# Notebook: nanobody mutations against a mite cystatin domain

Target, a cystatin domain-containing protein from Tetranychidae (possibly one domain of it): MPMLCGGWGQTKDADDLTHRIVAQVKPELERKLNREFEQLSAVSYKSQIVNGTNYLIKAKASDDEHVHIRVHLPIRSEEASLVNHKDKVPPSDELEVF

Binder, the starting nanobody: QVQLQESGGGLVQAGGSLRLSCKASGIILSRYAVTWYRQAPGKERELVALILRAGNTYTVDSVKGRFTISRDNVQNTVYLEMNNLKPEDTAVYYCNAISMSLGENYWGQGTQVTVSS

Predicted complex (target, then binder):
Amino acid sequence: MPMLCGGWGQTKDADDLTHRIVAQVKPELERKLNREFEQLSAVSYKSQIVNGTNYLIKAKASDDEHVHIRVHLPIRSEEASLVNHKDKVPPSDELEVF
Amino acid sequence: QVQLQESGGGLVQAGGSLRLSCKASGIILSRYAVTWYRQAPGKERELVALILRAGNTYTVDSVKGRFTISRDNVQNTVYLEMNNLKPEDTAVYYCNAISMSLGENYWGQGTQVTVSS
């Protein structure tokens, strides 16, 4: 099945890669929010093939709060960068592109 | 033929320390992102610590301040220094090396860490 270029894929369960991405971007996210998370764990994600891959990740911060995180992973790189975020998201909210 | 060999596990009392080693052959480990994972019985594998090619390191909050990941390029080895160990740290610890540019993903066979109360 060919990968869609420029389109966002279906929501998938978190995997090893998205756990690694959240671990990498967590420090910058904490600085931008002026906040420390005791927990920030990937739950699900959407991805978009570009020159590299964009990720939109739903991460659990507590029983009452998720954070949605926009991330870019450059082509052939293991080093992710934080692009944008929404904090204080209710757990029931679905991932929507932003 | 590529091989990652973990070592340094064992039985230790709570409050104790261990240093795990992940020694590579067949690859130059500094060209990979290297992650330590652990898996306790009946639980899913979880990320513990990560070191990127550039040397940036990341740890999960449950081990922050207690575990340190590091790399020795001369020895072609990545370490996990574990201090103030707790019974909940009991698990098999796995080394994982990934290169997106080479399309490669290698796992070691794991080393058992058991922390008695």

Both chains are numbered sequentially from the first residue shown, so the nanobody numbers do not follow an antibody numbering scheme.

Everything below, structures and outcomes alike, was computed by modelling the complex and judging its interface; nothing was measured. Whether any of these designs really binds is unknown.

## The site

The nanobody sat against a target helix containing Asp16, Arg20, Ala23, Gln24 and Pro27, and against a loop containing Arg76, Ser77 and Glu78. This surface mixes charged side chains with small greasy patches. In the starting model, binder CDR2 residues Leu50, Leu52 and Tyr58 covered the helix around Gln24. In CDR3, Ile98 lay on target Arg20, while Met100 and Ser101 met the loop. Binder framework residue Arg45 formed a salt bridge with target Asp16.

## Ile98Ala and Ser99Tyr

This mutant changed two neighbors in CDR3, and was predicted to bind much more weakly. Ile98 had packed on target Arg20, and Ser99 had made only marginal contact with Glu78. The model of the mutant was too uncertain to show what replaced them. Alanine is much smaller than isoleucine, so lost packing may have contributed, though the bulky Tyr99 arrived at the same time. The starting design remained the best.

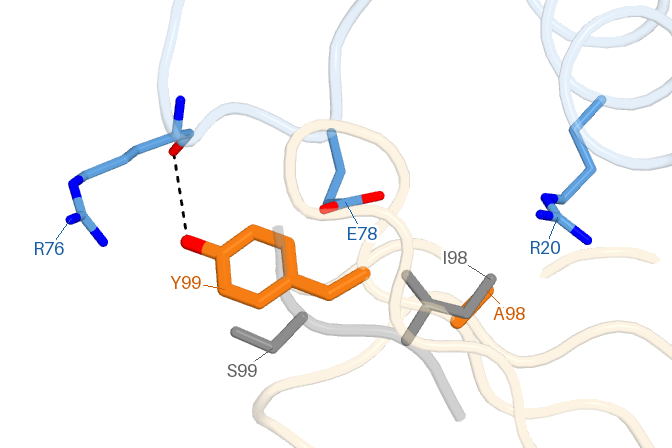
Close-up of Ile98Ala and Ser99Tyr, old side chains gray and new ones orange, with target Arg20, Arg76 and Glu78 in blue. These views use one predicted model apiece and draw its polar contacts as dashes; the discussion ignores those that don't recur across predictions.

## Leu50Asn, Leu52Tyr and Ser101Tyr

With two CDR2 mutations and one in CDR3, this mutant fell far behind in the prediction. Leu50 had packed on target Gln24, Leu52 on Gln24, Glu78 and Glu79, and Ser101 on Arg76. No reliable placement emerged for the new side chains. Asn50 is polar where a greasy leucine had been, a plausible cost, but the three changes cannot be separated. None was kept.

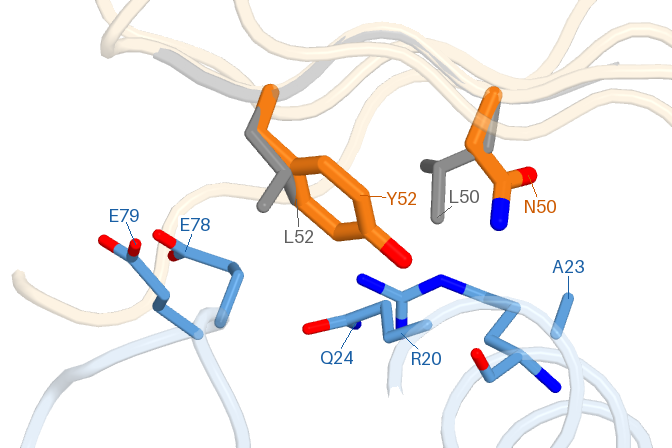
Close-up of Leu52Tyr and Leu50Asn, laid onto the earlier design's pose, with target Arg20, Ala23, Gln24, Glu78 and Glu79.

## Ser101Arg and Gly103Glu

Here CDR3 gained one positive and one negative side chain, and the mutant was predicted to bind more tightly. Arg101 packed on target Arg76, as Ser101 had, and position 103 had no steady target contact before or after. These contacts do not explain the gain, nor do they show which mutation mattered. Both were carried forward.

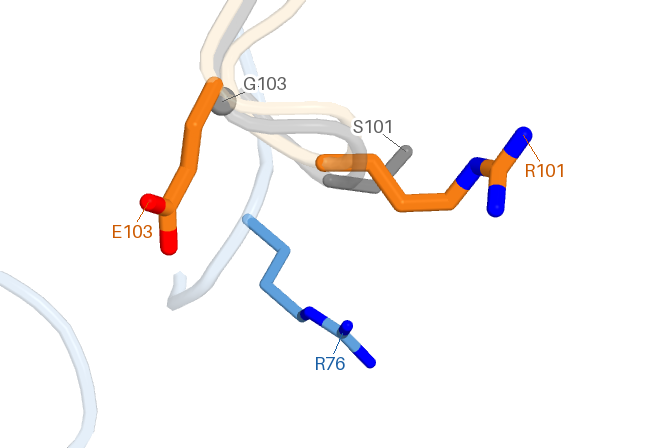
Close-up of Ser101Arg and Gly103Glu, with target Arg76.

## Leu52Lys and Ile98Phe

This mutant altered CDR2 and CDR3 together, and came out far behind the best design so far. Leu52 had packed on target Gln24, Glu78 and Glu79, and Ile98 on Arg20. The mutant's own contacts could not be read with confidence. Lys52 brought a charge that might have suited the nearby glutamates, yet any such benefit did not rescue the pair. Both positions stayed as they were.

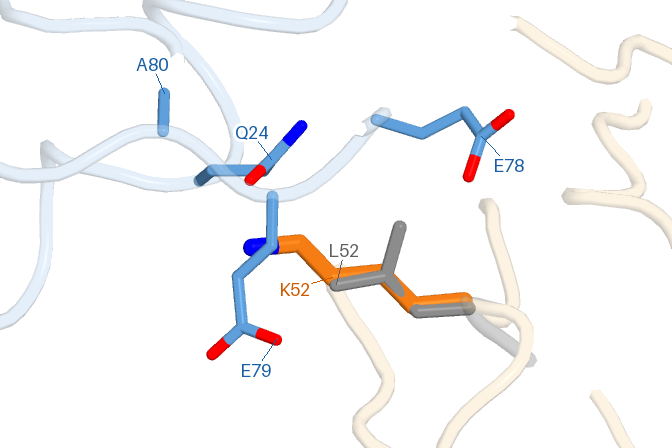
Close-up of Leu52Lys, laid onto the earlier design's pose, with target Gln24, Glu78, Glu79 and Ala80.

## Leu50Tyr and Arg101Ser

One mutation enlarged a CDR2 side chain; the other returned position 101 to serine. The pair was predicted to bind much more weakly. Leu50 had packed on target Arg20 and Gln24, and Arg101 on Arg76, but the modelled mutant gave no dependable view of either replacement. The larger, aromatic Tyr50 may have fitted poorly in leucine's place. The best design so far kept Leu50 and Arg101.

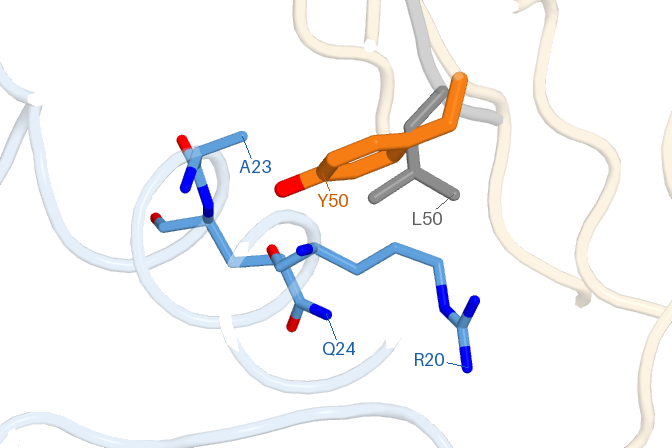
Close-up of Leu50Tyr, laid onto the earlier design's pose, with target Arg20, Ala23 and Gln24.

## Leu52Phe, Arg53Met and Arg101Lys

This triple mutant was also far behind in the prediction. Before it, Leu52 had packed on target Gln24, Glu78 and Glu79, Arg53 had formed a salt bridge with Glu78, and Arg101 had packed on Arg76. What the new residues did was left unresolved. Methionine has no charge, so it could not have kept the salt bridge; that is a likely part of the loss, not a proven one. The design went on unchanged.

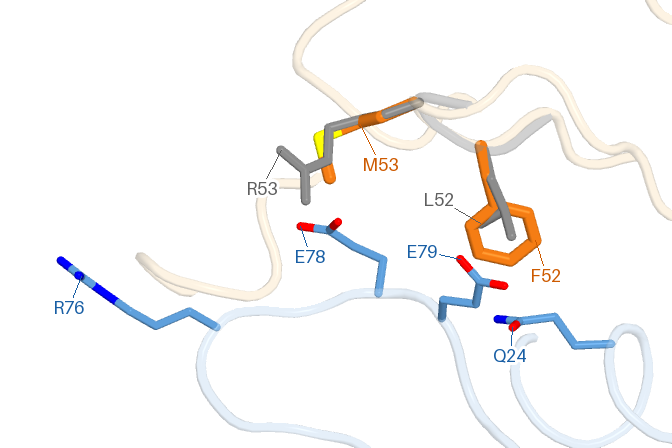
Close-up of Leu52Phe and Arg53Met, laid onto the earlier design's pose, with target Gln24, Arg76, Glu78 and Glu79.

## Tyr58Phe, Met100Val and Arg101Ser

This mutant trimmed a hydroxyl in CDR2 and two side chains in CDR3, and it came out ahead in the prediction. The nanobody shifted on the target. Tyr58 had packed on Ala23, Gln24 and Pro27; Phe58 packed on His19 and Ser41. Val100 still touched Arg76 and Ser77 and kept its backbone hydrogen bond to Glu78, while the backbone of Ser101 gained one to Glu78.

Elsewhere, Leu50 reached His19, Leu52 reached Arg20, and Tyr37 exchanged a hydrogen bond to Arg20 for one to Asp16. The salt bridge from Arg45 to Asp16 was lost, as was Ala33's contact with Glu78. The new arrangement seems to have repaid those losses, but no single mutation can claim the gain. All three became part of the best design so far.

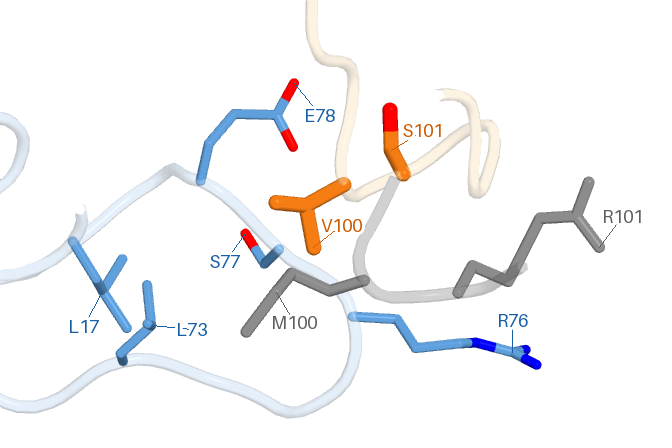
Close-up of Met100Val and Arg101Ser, with target Leu17, Leu73, Arg76, Ser77 and Glu78.

## Arg53Ile and Asn56Gly

Two polar CDR2 side chains were removed, and the mutant was predicted to bind much more weakly. Arg53 had formed a salt bridge with target Glu78. The Asn56 side chain had hydrogen-bonded to the backbone of Ala23 and Gln24 and packed on Ala23. The mutant's pose was not trustworthy, but neither isoleucine nor glycine has a side chain able to make those polar contacts, which probably hurt. Arg53 and Asn56 were retained.

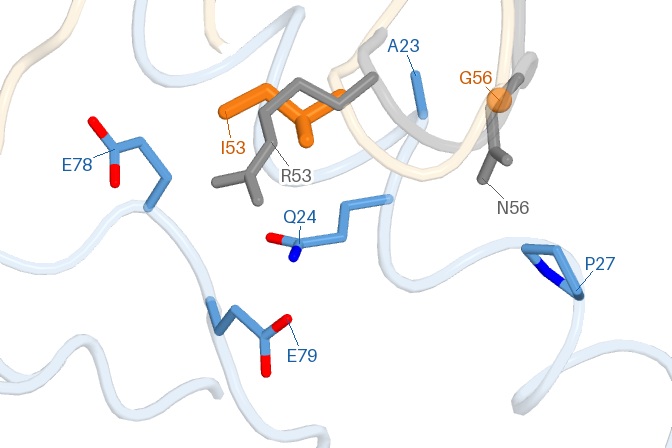
Close-up of Asn56Gly and Arg53Ile, with target Ala23, Gln24, Pro27, Glu78 and Glu79.

## Arg31Leu, Ala33Asp and Thr57Ile

Two CDR1 mutations and one in CDR2 made a mutant that was behind in the prediction, plainly though not drastically. Position 31 had no steady target contact either way. Asp33 touched target Arg20 only marginally, as Ala33 had, and Ile57 likewise grazed Ala23. The contacts hardly moved, so they do not explain the drop. None of the three was adopted here.

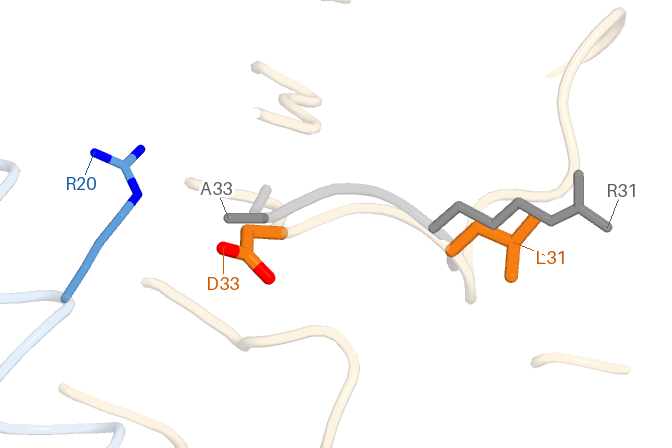
Close-up of Ala33Asp and Arg31Leu, with target Arg20.

## Ala33Asp, Thr35Tyr and Thr57Ile

This mutant again carried Asp33 and Ile57, now with Tyr35 and the original Arg31. It was predicted to bind more tightly. Asp33 formed a salt bridge with target Arg20, Tyr35 came into slight contact with the same arginine, and Ile57 still only grazed Ala23. Leu52 lost its packing on Ala23. Opposite charges meeting at Arg20 offer a reasonable explanation, although Asp33 had not made that bridge in the previous mutant. All three mutations were carried forward.

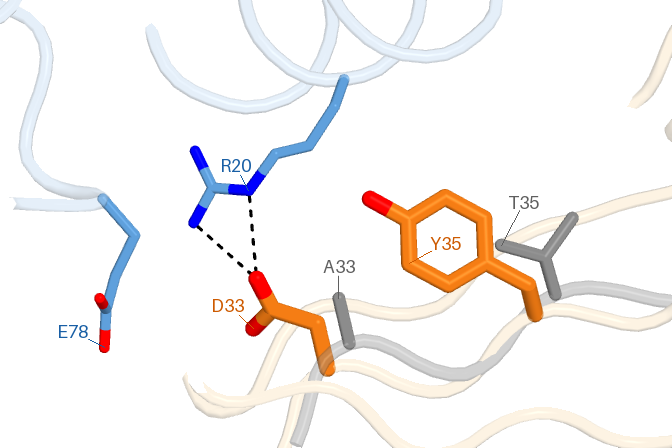
Close-up of Ala33Asp and Thr35Tyr, with target Arg20 and Glu78.

## Asp33His and Ser101Arg

The mutant with these CDR1 and CDR3 changes came out far behind. His33 packed on target Arg20 and hydrogen-bonded to Glu78, but the salt bridge of Asp33 was gone. Arg101 kept the backbone hydrogen bond to Glu78 and packed on it, while Leu52 and Ser99 gained contacts with Ala23 and Glu78. Losing the negative charge opposite Arg20 may have outweighed these gains. Asp33 and Ser101 stayed.

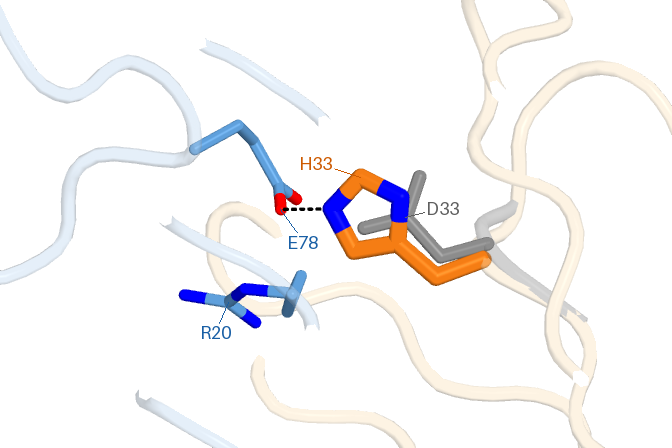
Close-up of Asp33His, with target Arg20 and Glu78.

## Tyr35Phe, Phe58Lys and Thr59Pro

This triple mutant was predicted to bind much more weakly. Tyr35 had only brushed target Arg20, Phe58 had packed on His19 and Ser41, and Thr59 had made a backbone hydrogen bond to Gln39. The replacements had no well-defined pose. Swapping aromatic Phe58 for a charged lysine probably cost packing, though proline's restricted backbone could also have mattered. The best design so far was left alone.

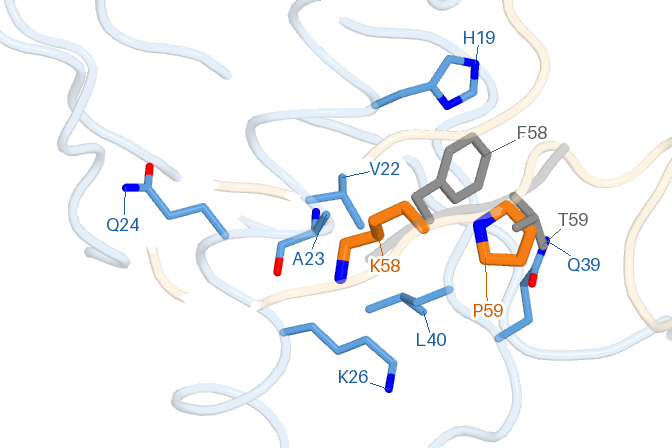
Close-up of Phe58Lys and Thr59Pro, laid onto the earlier design's pose, with target His19, Val22, Ala23, Gln24, Lys26, Gln39 and Leu40.

## Tyr35Gln and Phe58Met

Both aromatic side chains were replaced, and the prediction put this mutant far behind. Gln35 made the same slight contact with target Arg20 as Tyr35. Met58 still packed on His19 but no longer on Ser41. Leu47 lost Asp16 and Val100 lost Ser77, against one gain, Leu52 on Ala23. The flexible, non-aromatic Met58 may have filled the space less well. Neither mutation was kept.

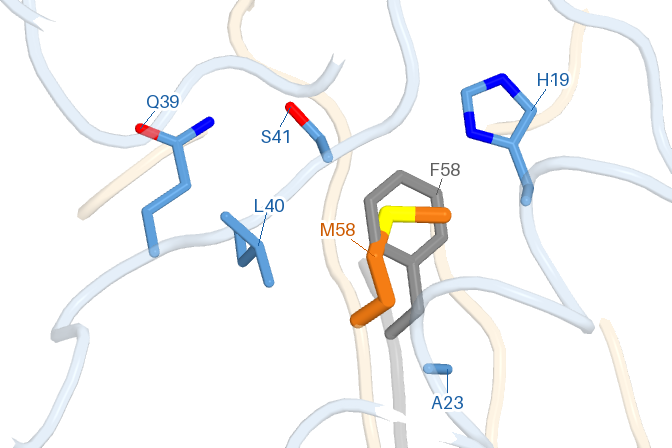
Close-up of Phe58Met, with target His19, Ala23, Gln39, Leu40 and Ser41.

## Tyr35Val and Leu52Tyr

Pairing a smaller CDR1 residue with a larger CDR2 one gave a mutant predicted to bind much more weakly. Tyr35 had made slight contact with target Arg20, and Leu52 had packed on Arg20 and Gln24. The new contacts could not be established. Tyrosine's bulk may not have suited the space held by Leu52, but the effect of Val35 is not separable. Tyr35 and Leu52 remained.

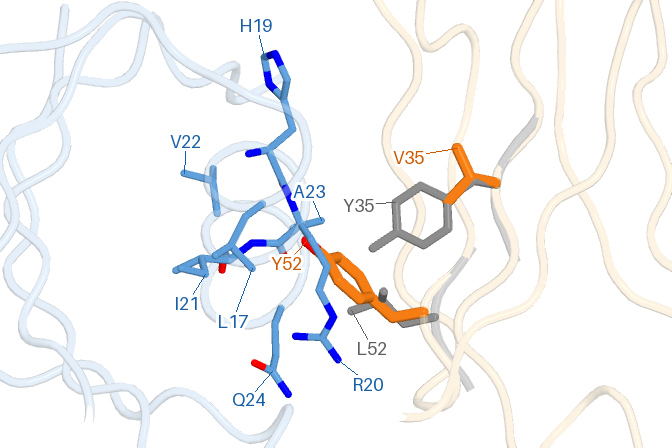
Close-up of Leu52Tyr and Tyr35Val, laid onto the earlier design's pose, with target Leu17, His19, Arg20, Ile21, Val22, Ala23 and Gln24.

## Ile57Arg, Thr59Arg and Val100Leu

This mutant was level with the best design so far in the prediction. Arg57 grazed target Ala23 just as Ile57 had, and Arg59 preserved the backbone hydrogen bond to Gln39. Leu100 gave up Arg76 and Ser77 for Arg20, keeping its contacts with Glu78. Tyr35, Ser99 and Ser101 each gained a contact, yet no net advantage followed. With the old contacts largely kept or exchanged, a neutral result is unsurprising. The mutations were not carried forward.

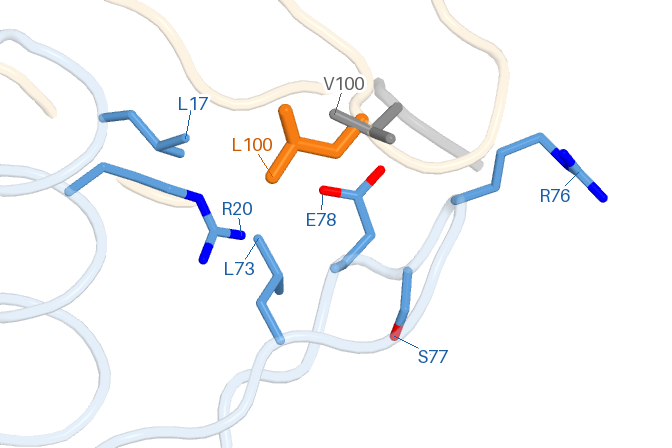
Close-up of Val100Leu, with target Leu17, Arg20, Leu73, Arg76, Ser77 and Glu78.

## Leu52Ala and Ser101Val

A shortened CDR2 side chain and a greasy CDR3 one produced a mutant far behind in the prediction. Leu52 had packed on target Arg20 and Gln24; Ser101 had hydrogen-bonded to Glu78 through both backbone and side chain. The mutant's contacts were unresolved. Valine cannot make a side-chain hydrogen bond, and alanine offers little packing, so either could have contributed. Leu52 and Ser101 were kept.

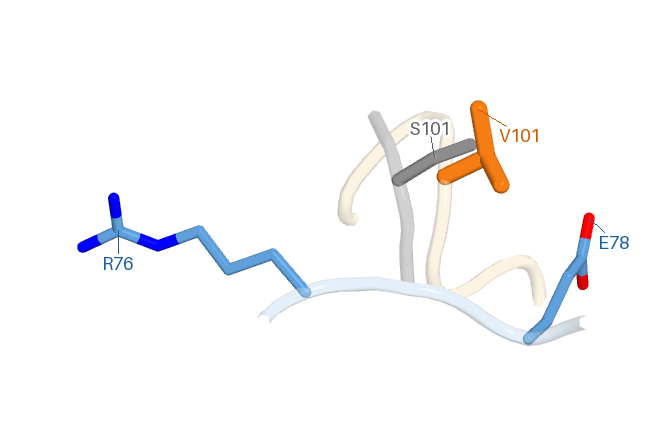
Close-up of Ser101Val, with target Arg76 and Glu78.

## Leu52Phe, Phe58Tyr and Val100Leu

This mutant changed three contact residues and was predicted to bind much more weakly. Leu52 had packed on target Arg20 and Gln24, Phe58 on His19 and Ser41, and Val100 on Arg76, Ser77 and Glu78. No confident replacement contacts were seen. Since Leu100 had been tolerated in other company, suspicion falls more on Phe52 or Tyr58, without separating them. The best design so far stood.

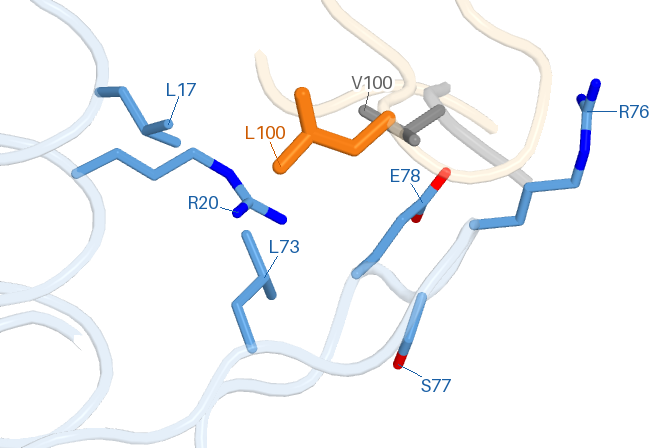
Close-up of Val100Leu, with target Leu17, Arg20, Leu73, Arg76, Ser77 and Glu78.

## The final design

The overall best was the mutant that brought in Asp33, Tyr35 and Ile57, on top of the earlier Phe58, Val100 and Glu103. Position 101 was serine again, as at the start. This design was predicted to bind much more tightly than the starting nanobody.

Final nanobody: QVQLQESGGGLVQAGGSLRLSCKASGIILSRYDVYWYRQAPGKERELVALILRAGNIFTVDSVKGRFTISRDNVQNTVYLEMNNLKPEDTAVYYCNAISVSLEENYWGQGTQVTVSS

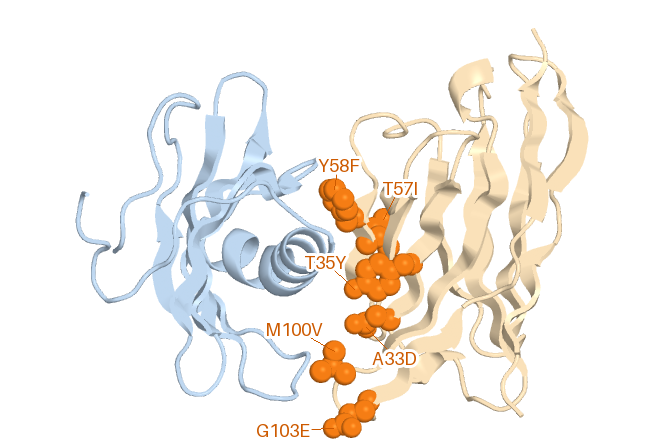
The whole final complex, target pale blue and binder pale orange, with side chains that differ from the start shown as orange spheres.

## What this target wants from a binder

The predictions favor leucine at binder positions 50 and 52, where it packs along the target helix around His19, Arg20 and Gln24. Polar or aromatic replacements at 50, and lysine, alanine or aromatics at 52, all appeared in much weaker predicted mutants, though always with other changes. Ile98 is also best left alone, on similarly shared evidence.

Charge should be matched. The predictions favor Asp33 facing target Arg20, provided the salt bridge actually forms, and Arg53 facing Glu78. In the final model Glu103 also paired with Arg76. Asn56 deserves keeping for its side-chain hydrogen bonds to the helix backbone.

At position 58, phenylalanine against His19 and Ser41 is favored over lysine or methionine; the case against tyrosine is less clear. Tyr35 belonged to a successful combination, but its own contribution is unknown. Position 100 suits a modest greasy side chain, with valine and leucine both workable. Position 59 tolerated arginine, whereas proline is a risk. Position 101 depends on context: both serine and arginine appeared in improved mutants, and serine serves the final pose by hydrogen-bonding to Glu78.

The main things to avoid are swapping the central leucines, removing the charged partners of Arg20 and Glu78, and assuming that an added contact must mean tighter predicted binding.